Biochemist: The target is the SAM domain of human ankyrin repeat and SAM domain-containing protein 1A: NSPPSVPSWLDSLGLQDYVHSFLSSGYSSIDTVKNLWELELVNVLKVQLLGHRKRIIASLADRPYEEP

The starting minibinder is: SRLLRFLRKVYDIFLKADNKKELIKAIKIASKIVEEFAKNASKEDLEEAKKKLEFSVKDHVNYYAKGDSEEDKELEKEQEKFIKKLEKLVKEK

A model of the two together, with the target as the first chain:
């Protein structure tokens, strides 16, 4: 059971615009993204919208998430 | 550092809250964690924590509390209590 690629994973969340940011910062596999936290998402990956950060975190935790 | 580990813990708690009711609970949990951090934190670290967490809690509350519901009002009240606790803890240093 292979983990998805970072581009495929972000695309599944509607966050494909962040693919370059993730890859250029060295987050090229799901194993590397599983330890992300708020300051890295904002400062390194430039995920400035809270809703986008919530999609990412919920997906990594395998939790359903309904945007308000 | 101890400050960064603390901030990571609180940010994680806020980010894992997936609805208004969970965020209310998250803010209450964060209040307890802040009290514990403050016991041994320098004034400088606590001031930095206050600045960052005040911004973070407002950001999360604004994301959910968009109307006039009773739950929205409760969330805004918990936000105010949290911010006032941060102010008090800094003053006591």
């Amino acid at each position: 059971n292979s983990p998805p690629s970072v581009p495929s994973w972000l695309d599944s969340l509607g966050l494909q615009d962040y693919v370059h940011s993730f890859l250029s910062s060295g987050y090229s596999s799901i194993d590397t993204v599983k330890n992300l936290w708020e300051l890295e998402l904002v400062n390194v990956l430039k995920v400035q919208l809270l809703g986008h950060r919530k999609r990412i975190i919920a997906s990594l935790a395998d939790r359903p998430y309904e945007e308000p | 550092s101890r400050l960064l580990r603390f901030l990571r813990k609180v940010y994680d708690i806020f980010l894992k809250a997936d609805n208004k009711k969970e965020l209310i609970k998250a803010i209450k949990i964060a209040s307890k964690i802040v009290e514990e951090f403050a016991k041994n934190a320098s004034k400088e670290d606590l001031e930095e924590a206050k600045k960052k967490l005040e911004f973070s809690v407002k950001d999360h509350v604004n994301y959910y509390a968009k109307g006039d519901s009773e739950e929205d009002k409760e969330l805004e009240k918990e936000q105010e209590k949290f911010i006032k606790k941060l102010e008090k803890l800094v003053k006591e240093k």

Structural biologist: Every structure and effect on binding we discuss is computed rather than measured.

Biochemist: The first candidate carries R8V and H60Q. What do the original residues touch, and what happens?

Structural biologist: Binder R8, on helix 1, lies against target W37 and hydrogen-bonds to the target backbone at N35. Binder H60, on helix 3, touches target L50. The candidate comes out far behind in the prediction, with no reliable pose. Either mutation could be responsible, and the starting design remains the parent.

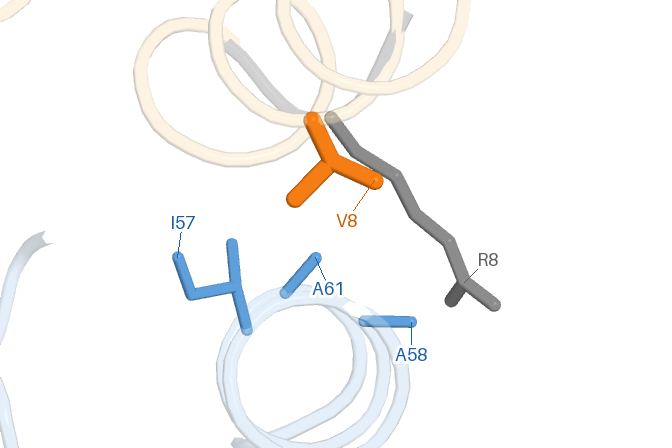
R8V near target I57, A58 and A61, with the old binder overlaid on the new pose (old side chain gray, new one orange, target residues blue). In every panel, a dashed line is a polar contact in that particular model; a bond that most other predictions lack is treated as absent in the text.

Biochemist: What about R8F with D18V?

Structural biologist: Besides R8, this replaces a binder loop aspartate that forms a salt bridge with target R63 and touches target Y65. The predicted effect is strongly negative, and the binder's placement is uncertain. Losing polar contacts at two sites may be the cause.

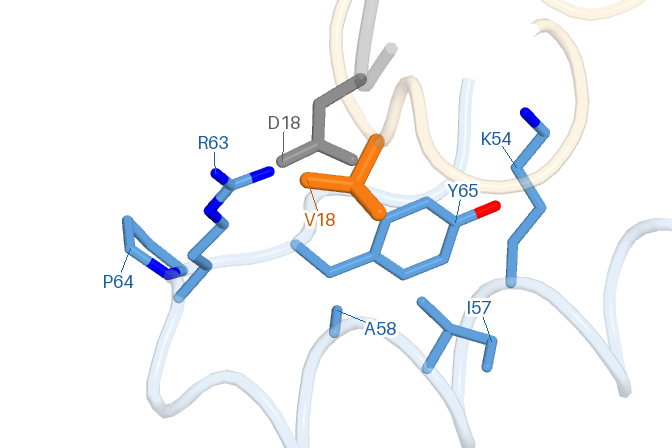
D18V with target residues including K54, R63 and Y65.

Biochemist: How do F6L and L15I fare?

Structural biologist: Both are on helix 1. F6 has no lasting target contact, while L15 touches target E38 and I57, and its backbone hydrogen-bonds to target K54. This candidate comes out slightly ahead in the prediction and becomes the parent. I15 keeps that bond and rests against target R53, K54 and I57. Target K54 also gains bonds to binder D18 and Y64 but loses one to binder F14. Branched isoleucine may fit a little better, though F6L could contribute.

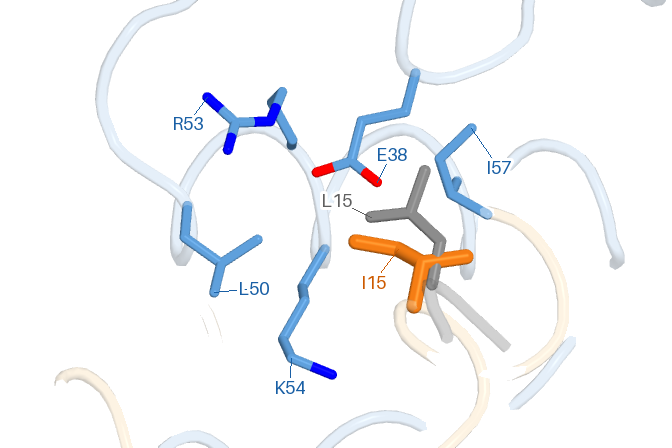
L15I among target E38, L50, R53, K54 and I57.

Biochemist: On that parent, what do K16W and H60V do?

Structural biologist: Binder K16, at the end of helix 1, has no consistent partner, and H60 leans on target L50. The result is expected to be a much weaker binder. Without a dependable pose, I cannot separate the added bulk from the lost histidine.

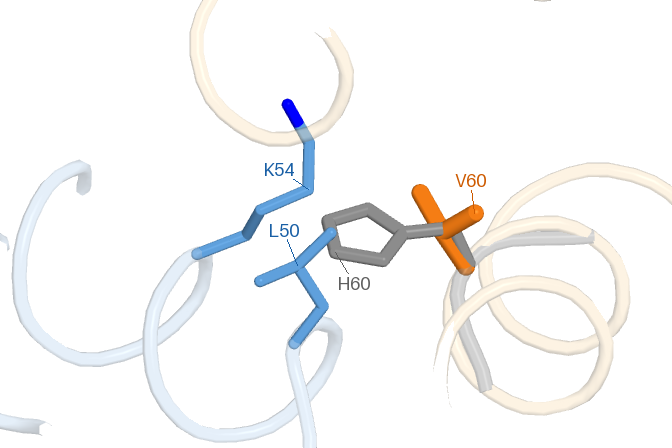
H60V near target L50 and K54, with the old binder overlaid on the new pose.

Biochemist: And R8D together with D18W?

Structural biologist: In the parent, R8 meets target N35 and W37, and D18 pairs with target K54. The predicted effect is about neutral, so the parent stays. D8 hydrogen-bonds to target W37, while W18 spreads over target K54, I57, A58, R63 and Y65. The broad ring may compensate for the lost salt bridge. Apparently neither original residue is indispensable.

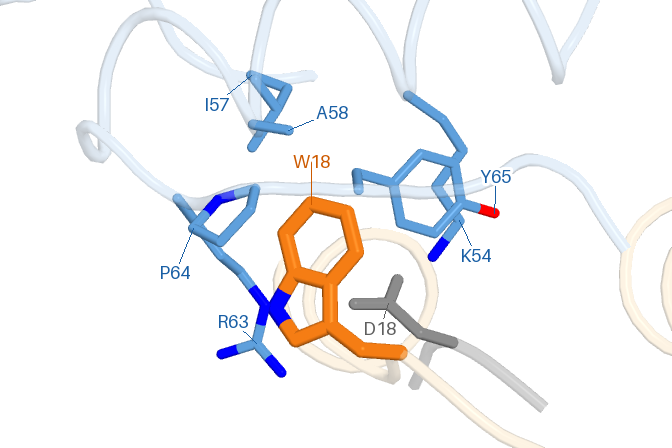
D18W with target residues including K54, I57, R63 and Y65.

Biochemist: What happens with D59S and E87K?

Structural biologist: Binder D59, on helix 3, forms a salt bridge with target R53 but sits near the like charge of target E38. E87, on helix 4, has no regular target contact. The candidate comes out behind in the prediction, with no trustworthy pose. Serine cannot form that salt bridge, which is a plausible cause.

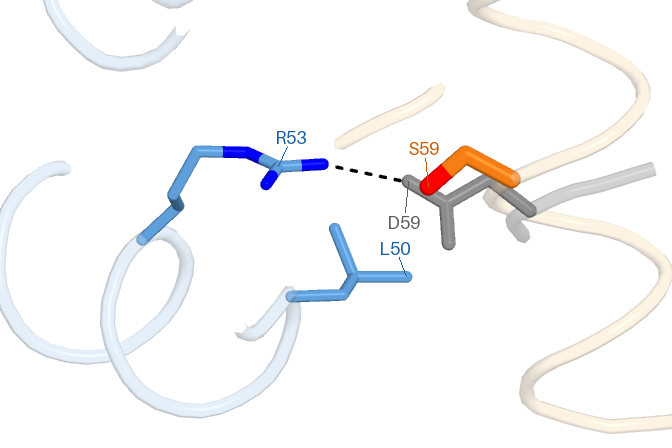
D59S beside target L50 and R53.

Biochemist: Suppose two tyrosines change, with Y11W and Y63I?

Structural biologist: Y11, on binder helix 1, lies across target W37, E38 and L39. Y63, on helix 3, covers target L50, G51 and K54. The predicted effect is large and negative, and the pose is unresolved. Tryptophan may be too bulky, or isoleucine may miss the fit of a flat ring over glycine.

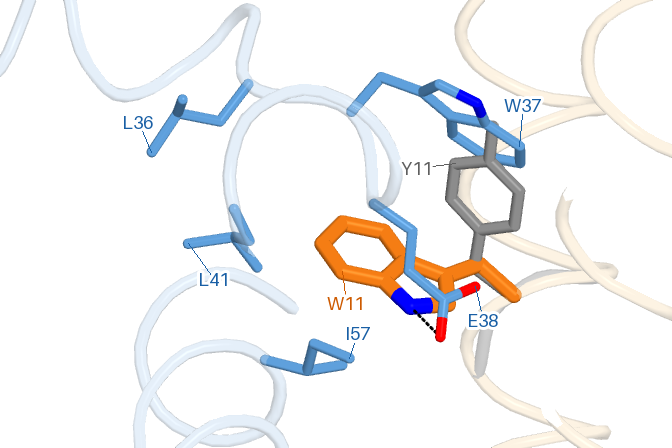
Y11W near target W37, E38 and L41, with the old binder overlaid on the new pose.

Biochemist: What does D59E do alone?

Structural biologist: The binder's aspartate pairs with target R53 while sitting close to target E38. With glutamate, the candidate is expected to be a stronger binder, and it becomes the parent. E59 keeps the salt bridge, touches target L50 and no longer crowds E38. The extra methylene probably places the charge more comfortably. Binder R8 also trades its bond to target N35 for a salt bridge with target E40.

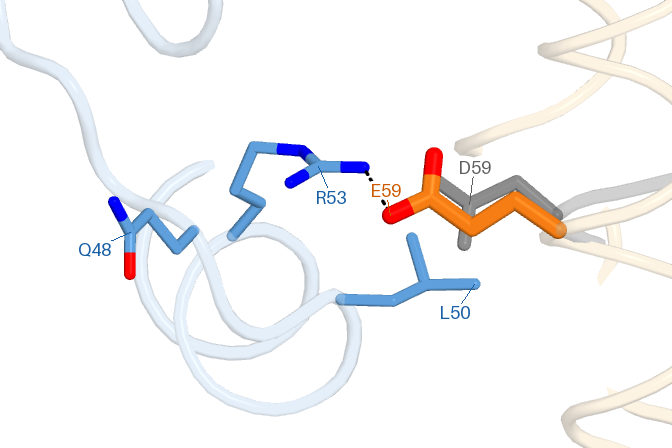
D59E beside target Q48, L50 and R53.

Biochemist: How about E44K and S56G?

Structural biologist: Both positions lie on binder helix 3, without persistent target contacts. The candidate comes out about level in the prediction and is not kept. Neither new residue engages the target. Binder H60 gains a hydrogen bond to target E38, but E59 also approaches that negative charge, so the changes may cancel.

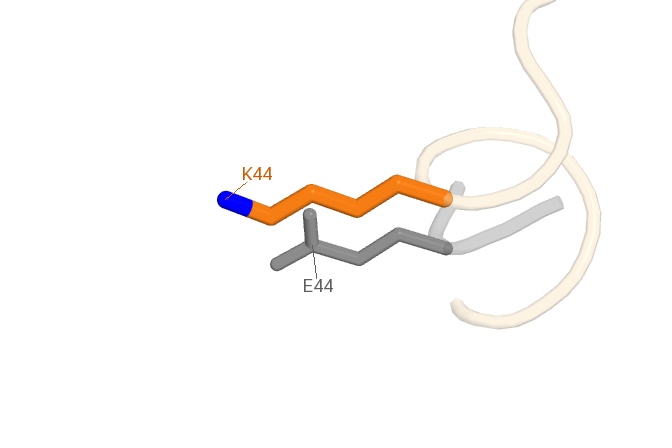
E44K, with no target residue close enough to draw.

Biochemist: What follows from K16Y with H60D?

Structural biologist: Binder K16 only grazes target R63, and H60 rests on target L50. Here the predicted effect is negative. Y16 reaches target I57, A61 and Y65, and D60 forms a salt bridge with target K54, but binder D18 loses its bridges to target K54 and R63. The new aspartate may compete for the lysine, so added contacts need not mean a net gain.

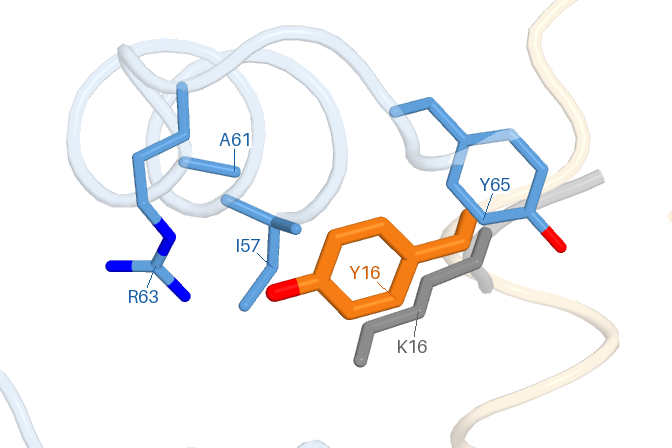
K16Y with target I57, A61, R63 and Y65.

Biochemist: And K20A plus E35D, on helix 2?

Structural biologist: Neither original residue has a stable contact with the target. Predicted binding is essentially unchanged, and the parent stays. The replacements also remain off the interface, which probably explains the indifference despite some reshuffled contacts elsewhere.

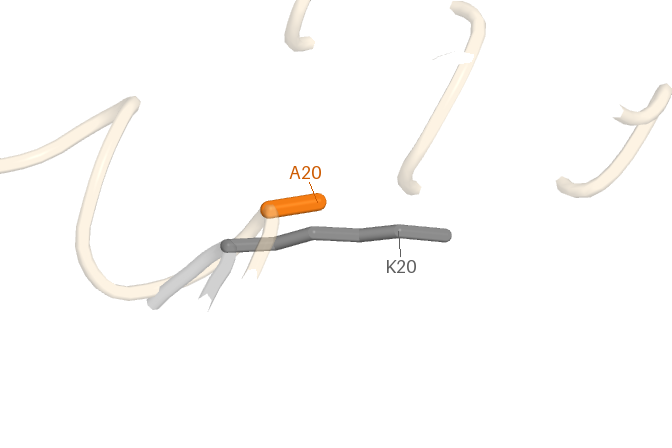
K20A, with no target residue within drawing range.

Biochemist: What does the charge reversal E70K do?

Structural biologist: E70 sits on binder helix 4 with no target partner. The candidate roughly ties in the prediction and is set aside. Lysine finds no partner either, suggesting that charge matters little here.

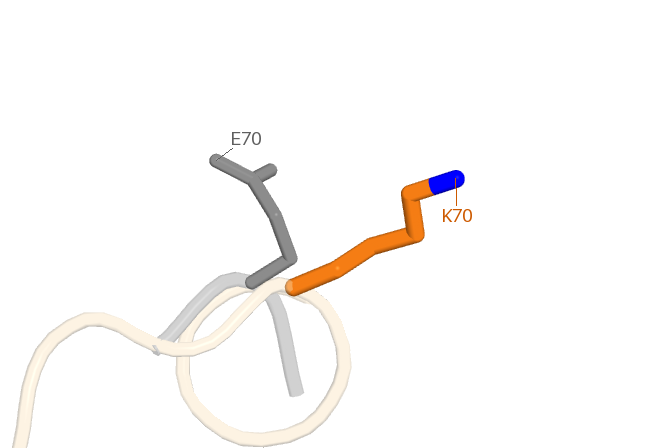
E70K, shown without target residues because none is near enough.

Biochemist: What about I15M and E59D?

Structural biologist: Binder I15 nestles among target E38, R53, K54 and I57, while E59 meets target L50 and R53. This candidate is expected to be a weaker binder. M15 touches target L50, R53, K54 and I57, and D59 keeps its salt bridge but again sits near target E38. Undoing the glutamate's earlier gain could explain the loss, so methionine's own effect is unclear.

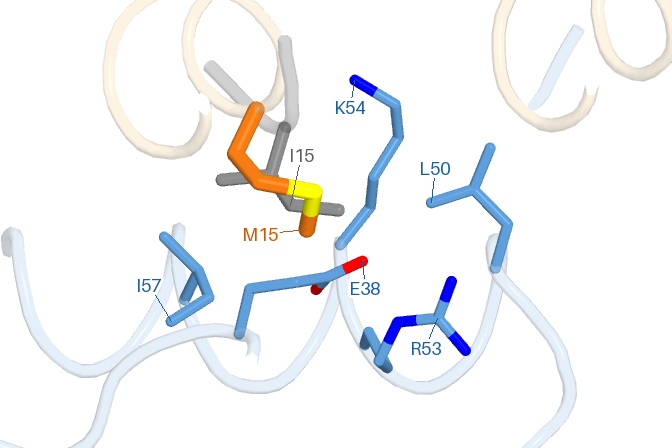
I15M among target E38, L50, R53, K54 and I57.

Biochemist: How does K16E compare with the parent?

Structural biologist: The binder's lysine just brushes target R63. The predicted effect is roughly neutral, so the mutation is not carried forward. E16 forms a salt bridge with that arginine and a hydrogen bond to target W37, but binder I15 loses contact with target R53 and I57. The polar gains may merely offset the lost packing.

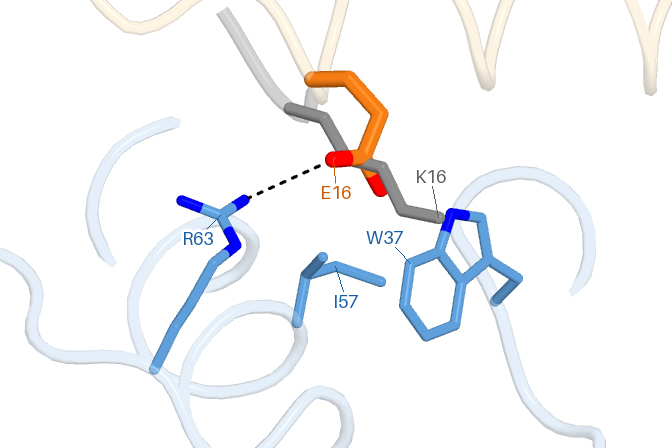
K16E with target W37, I57 and R63.

Biochemist: What of L4I and E54K in the binder?

Structural biologist: L4, on helix 1, makes glancing contact with target L39, and E54, on helix 3, has no steady partner. The pair comes out ahead in the prediction and gives the new parent. Neither replacement touches the target more than before. Elsewhere, binder L7, Y11 and I15 gain contacts with target L39, V42 and L50, respectively. Helix 1 may settle more snugly, but I cannot credit either mutation alone.

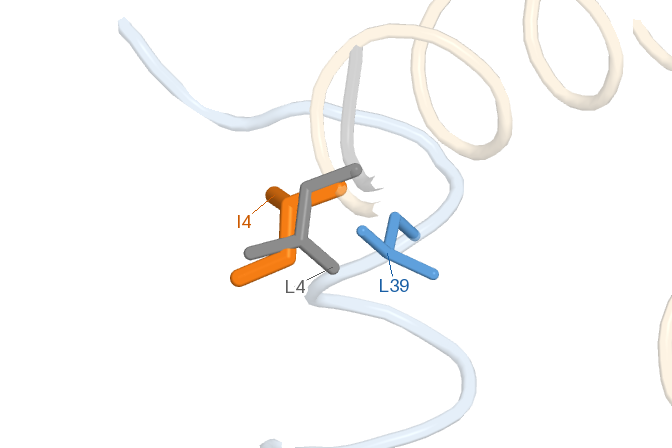
L4I beside target L39.

Biochemist: What happens with H60Y and Y63F?

Structural biologist: Both original binder residues touch target L50. Y63 also covers target G51, K54 and P68 and hydrogen-bonds to target Y65. The candidate comes out far behind in the prediction and cannot be placed reliably. A larger ring at 60 might crowd the interface, or the missing hydroxyl at 63 might matter.

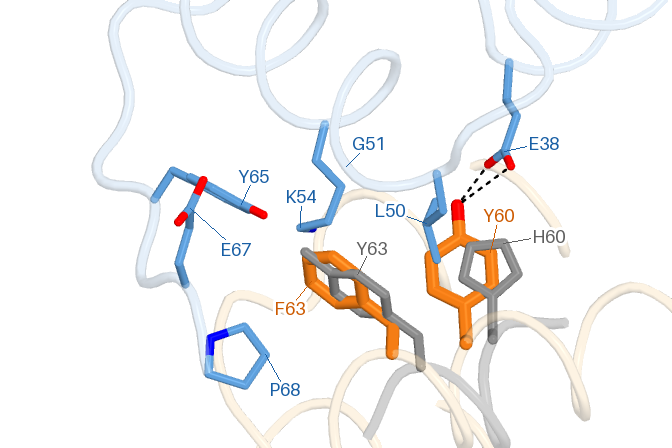
H60Y and Y63F with target residues including L50, G51, K54 and Y65.

Biochemist: And Q79G by itself?

Structural biologist: Q79, on binder helix 4, makes no sustained target contact. The predicted effect is negative. Glycine makes none either, but the recently gained contacts of binder L7, Y11 and I15 disappear. Glycine may loosen this helix and disturb the interface indirectly.

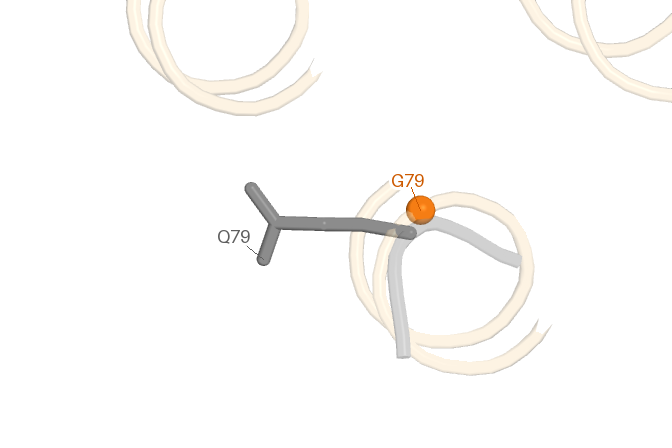
Q79G, with no target residue near enough to show.

Biochemist: How do E59T and D68N fare?

Structural biologist: Binder E59 touches target L50 and pairs with target R53, while D68 sits in a loop off the interface. The candidate is expected to be a weaker binder. T59 retains the leucine contact without the salt bridge, and N68 remains unengaged. As with serine, losing the negative charge at 59 is the likely cost.

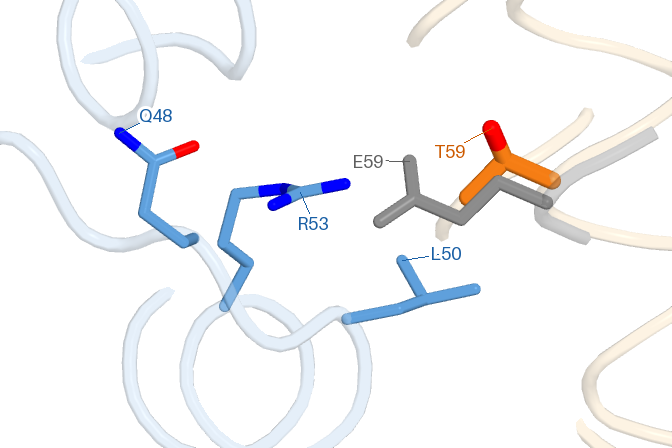
E59T beside target Q48, L50 and R53.

Biochemist: What does S56G do on its own?

Structural biologist: S56, on binder helix 3, has no lasting target contact. The predicted effect is positive, and the mutation is kept. Glycine adds no contact itself, but the pose shifts. Binder L7 and Y11 gain contact with target W37, and R8 returns to target N35, giving up target L39 and E40. Removing the side chain may let the helices resettle. The contacts do not explain why it was neutral alongside E44K in an earlier parent.

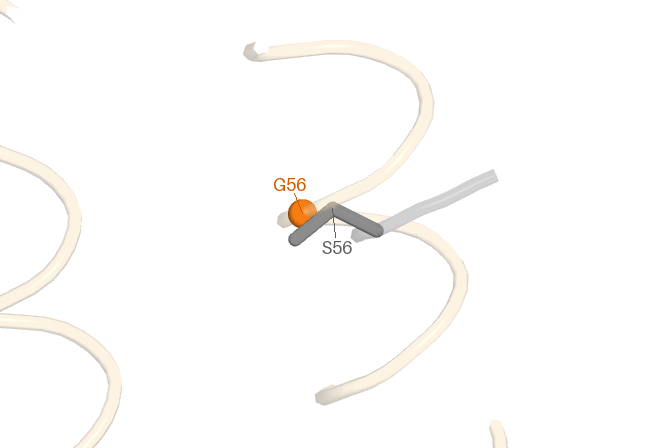
S56G, with no target residue close enough to appear.

Biochemist: Which design is best overall?

Structural biologist: That candidate, which combines L4I, F6L, L15I, E54K, S56G and D59E. It comes out far ahead of the start in the prediction, with a confidently modelled interface. Its sequence is: SRLIRLLRKVYDIFIKADNKKELIKAIKIASKIVEEFAKNASKEDLEEAKKKLKFGVKEHVNYYAKGDSEEDKELEKEQEKFIKKLEKLVKEK

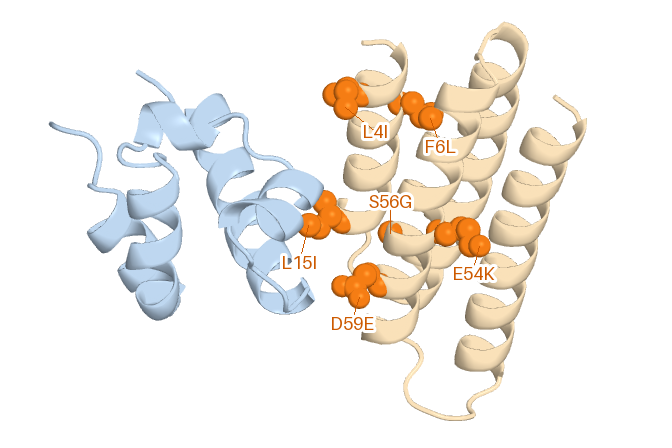
The whole final complex, with the target pale blue, the binder pale orange and side chains that differ from the start as orange spheres.

Biochemist: So what does this target want from a binder?

Structural biologist: The predictions favor an interface carried by helices 1 and 3. On helix 1, aliphatic L7, the long side chain of R8 and aromatic Y11 gather around target W37, while branched, hydrophobic I15 fits against target E38, R53, K54 and I57.

On helix 3, K52 touches target L39, and the ring of F55 covers target L39 and V42. The clearest preference is at binder position 59, for an acid that pairs with target R53, with glutamate ahead of aspartate. The predictions also favor keeping histidine at 60, against target E38 and L50, and tyrosine at 63, over target L50, G51 and K54. Binder Y64 and the backbones of I15 and A17 hydrogen-bond to that same lysine.

They argue against small neutral residues at 59 and against replacing binder Y11, H60 or Y63, although all that evidence comes from paired mutations. Positions without target contacts also need care, since glycine is favored at 56 in the final setting and disfavored at 79.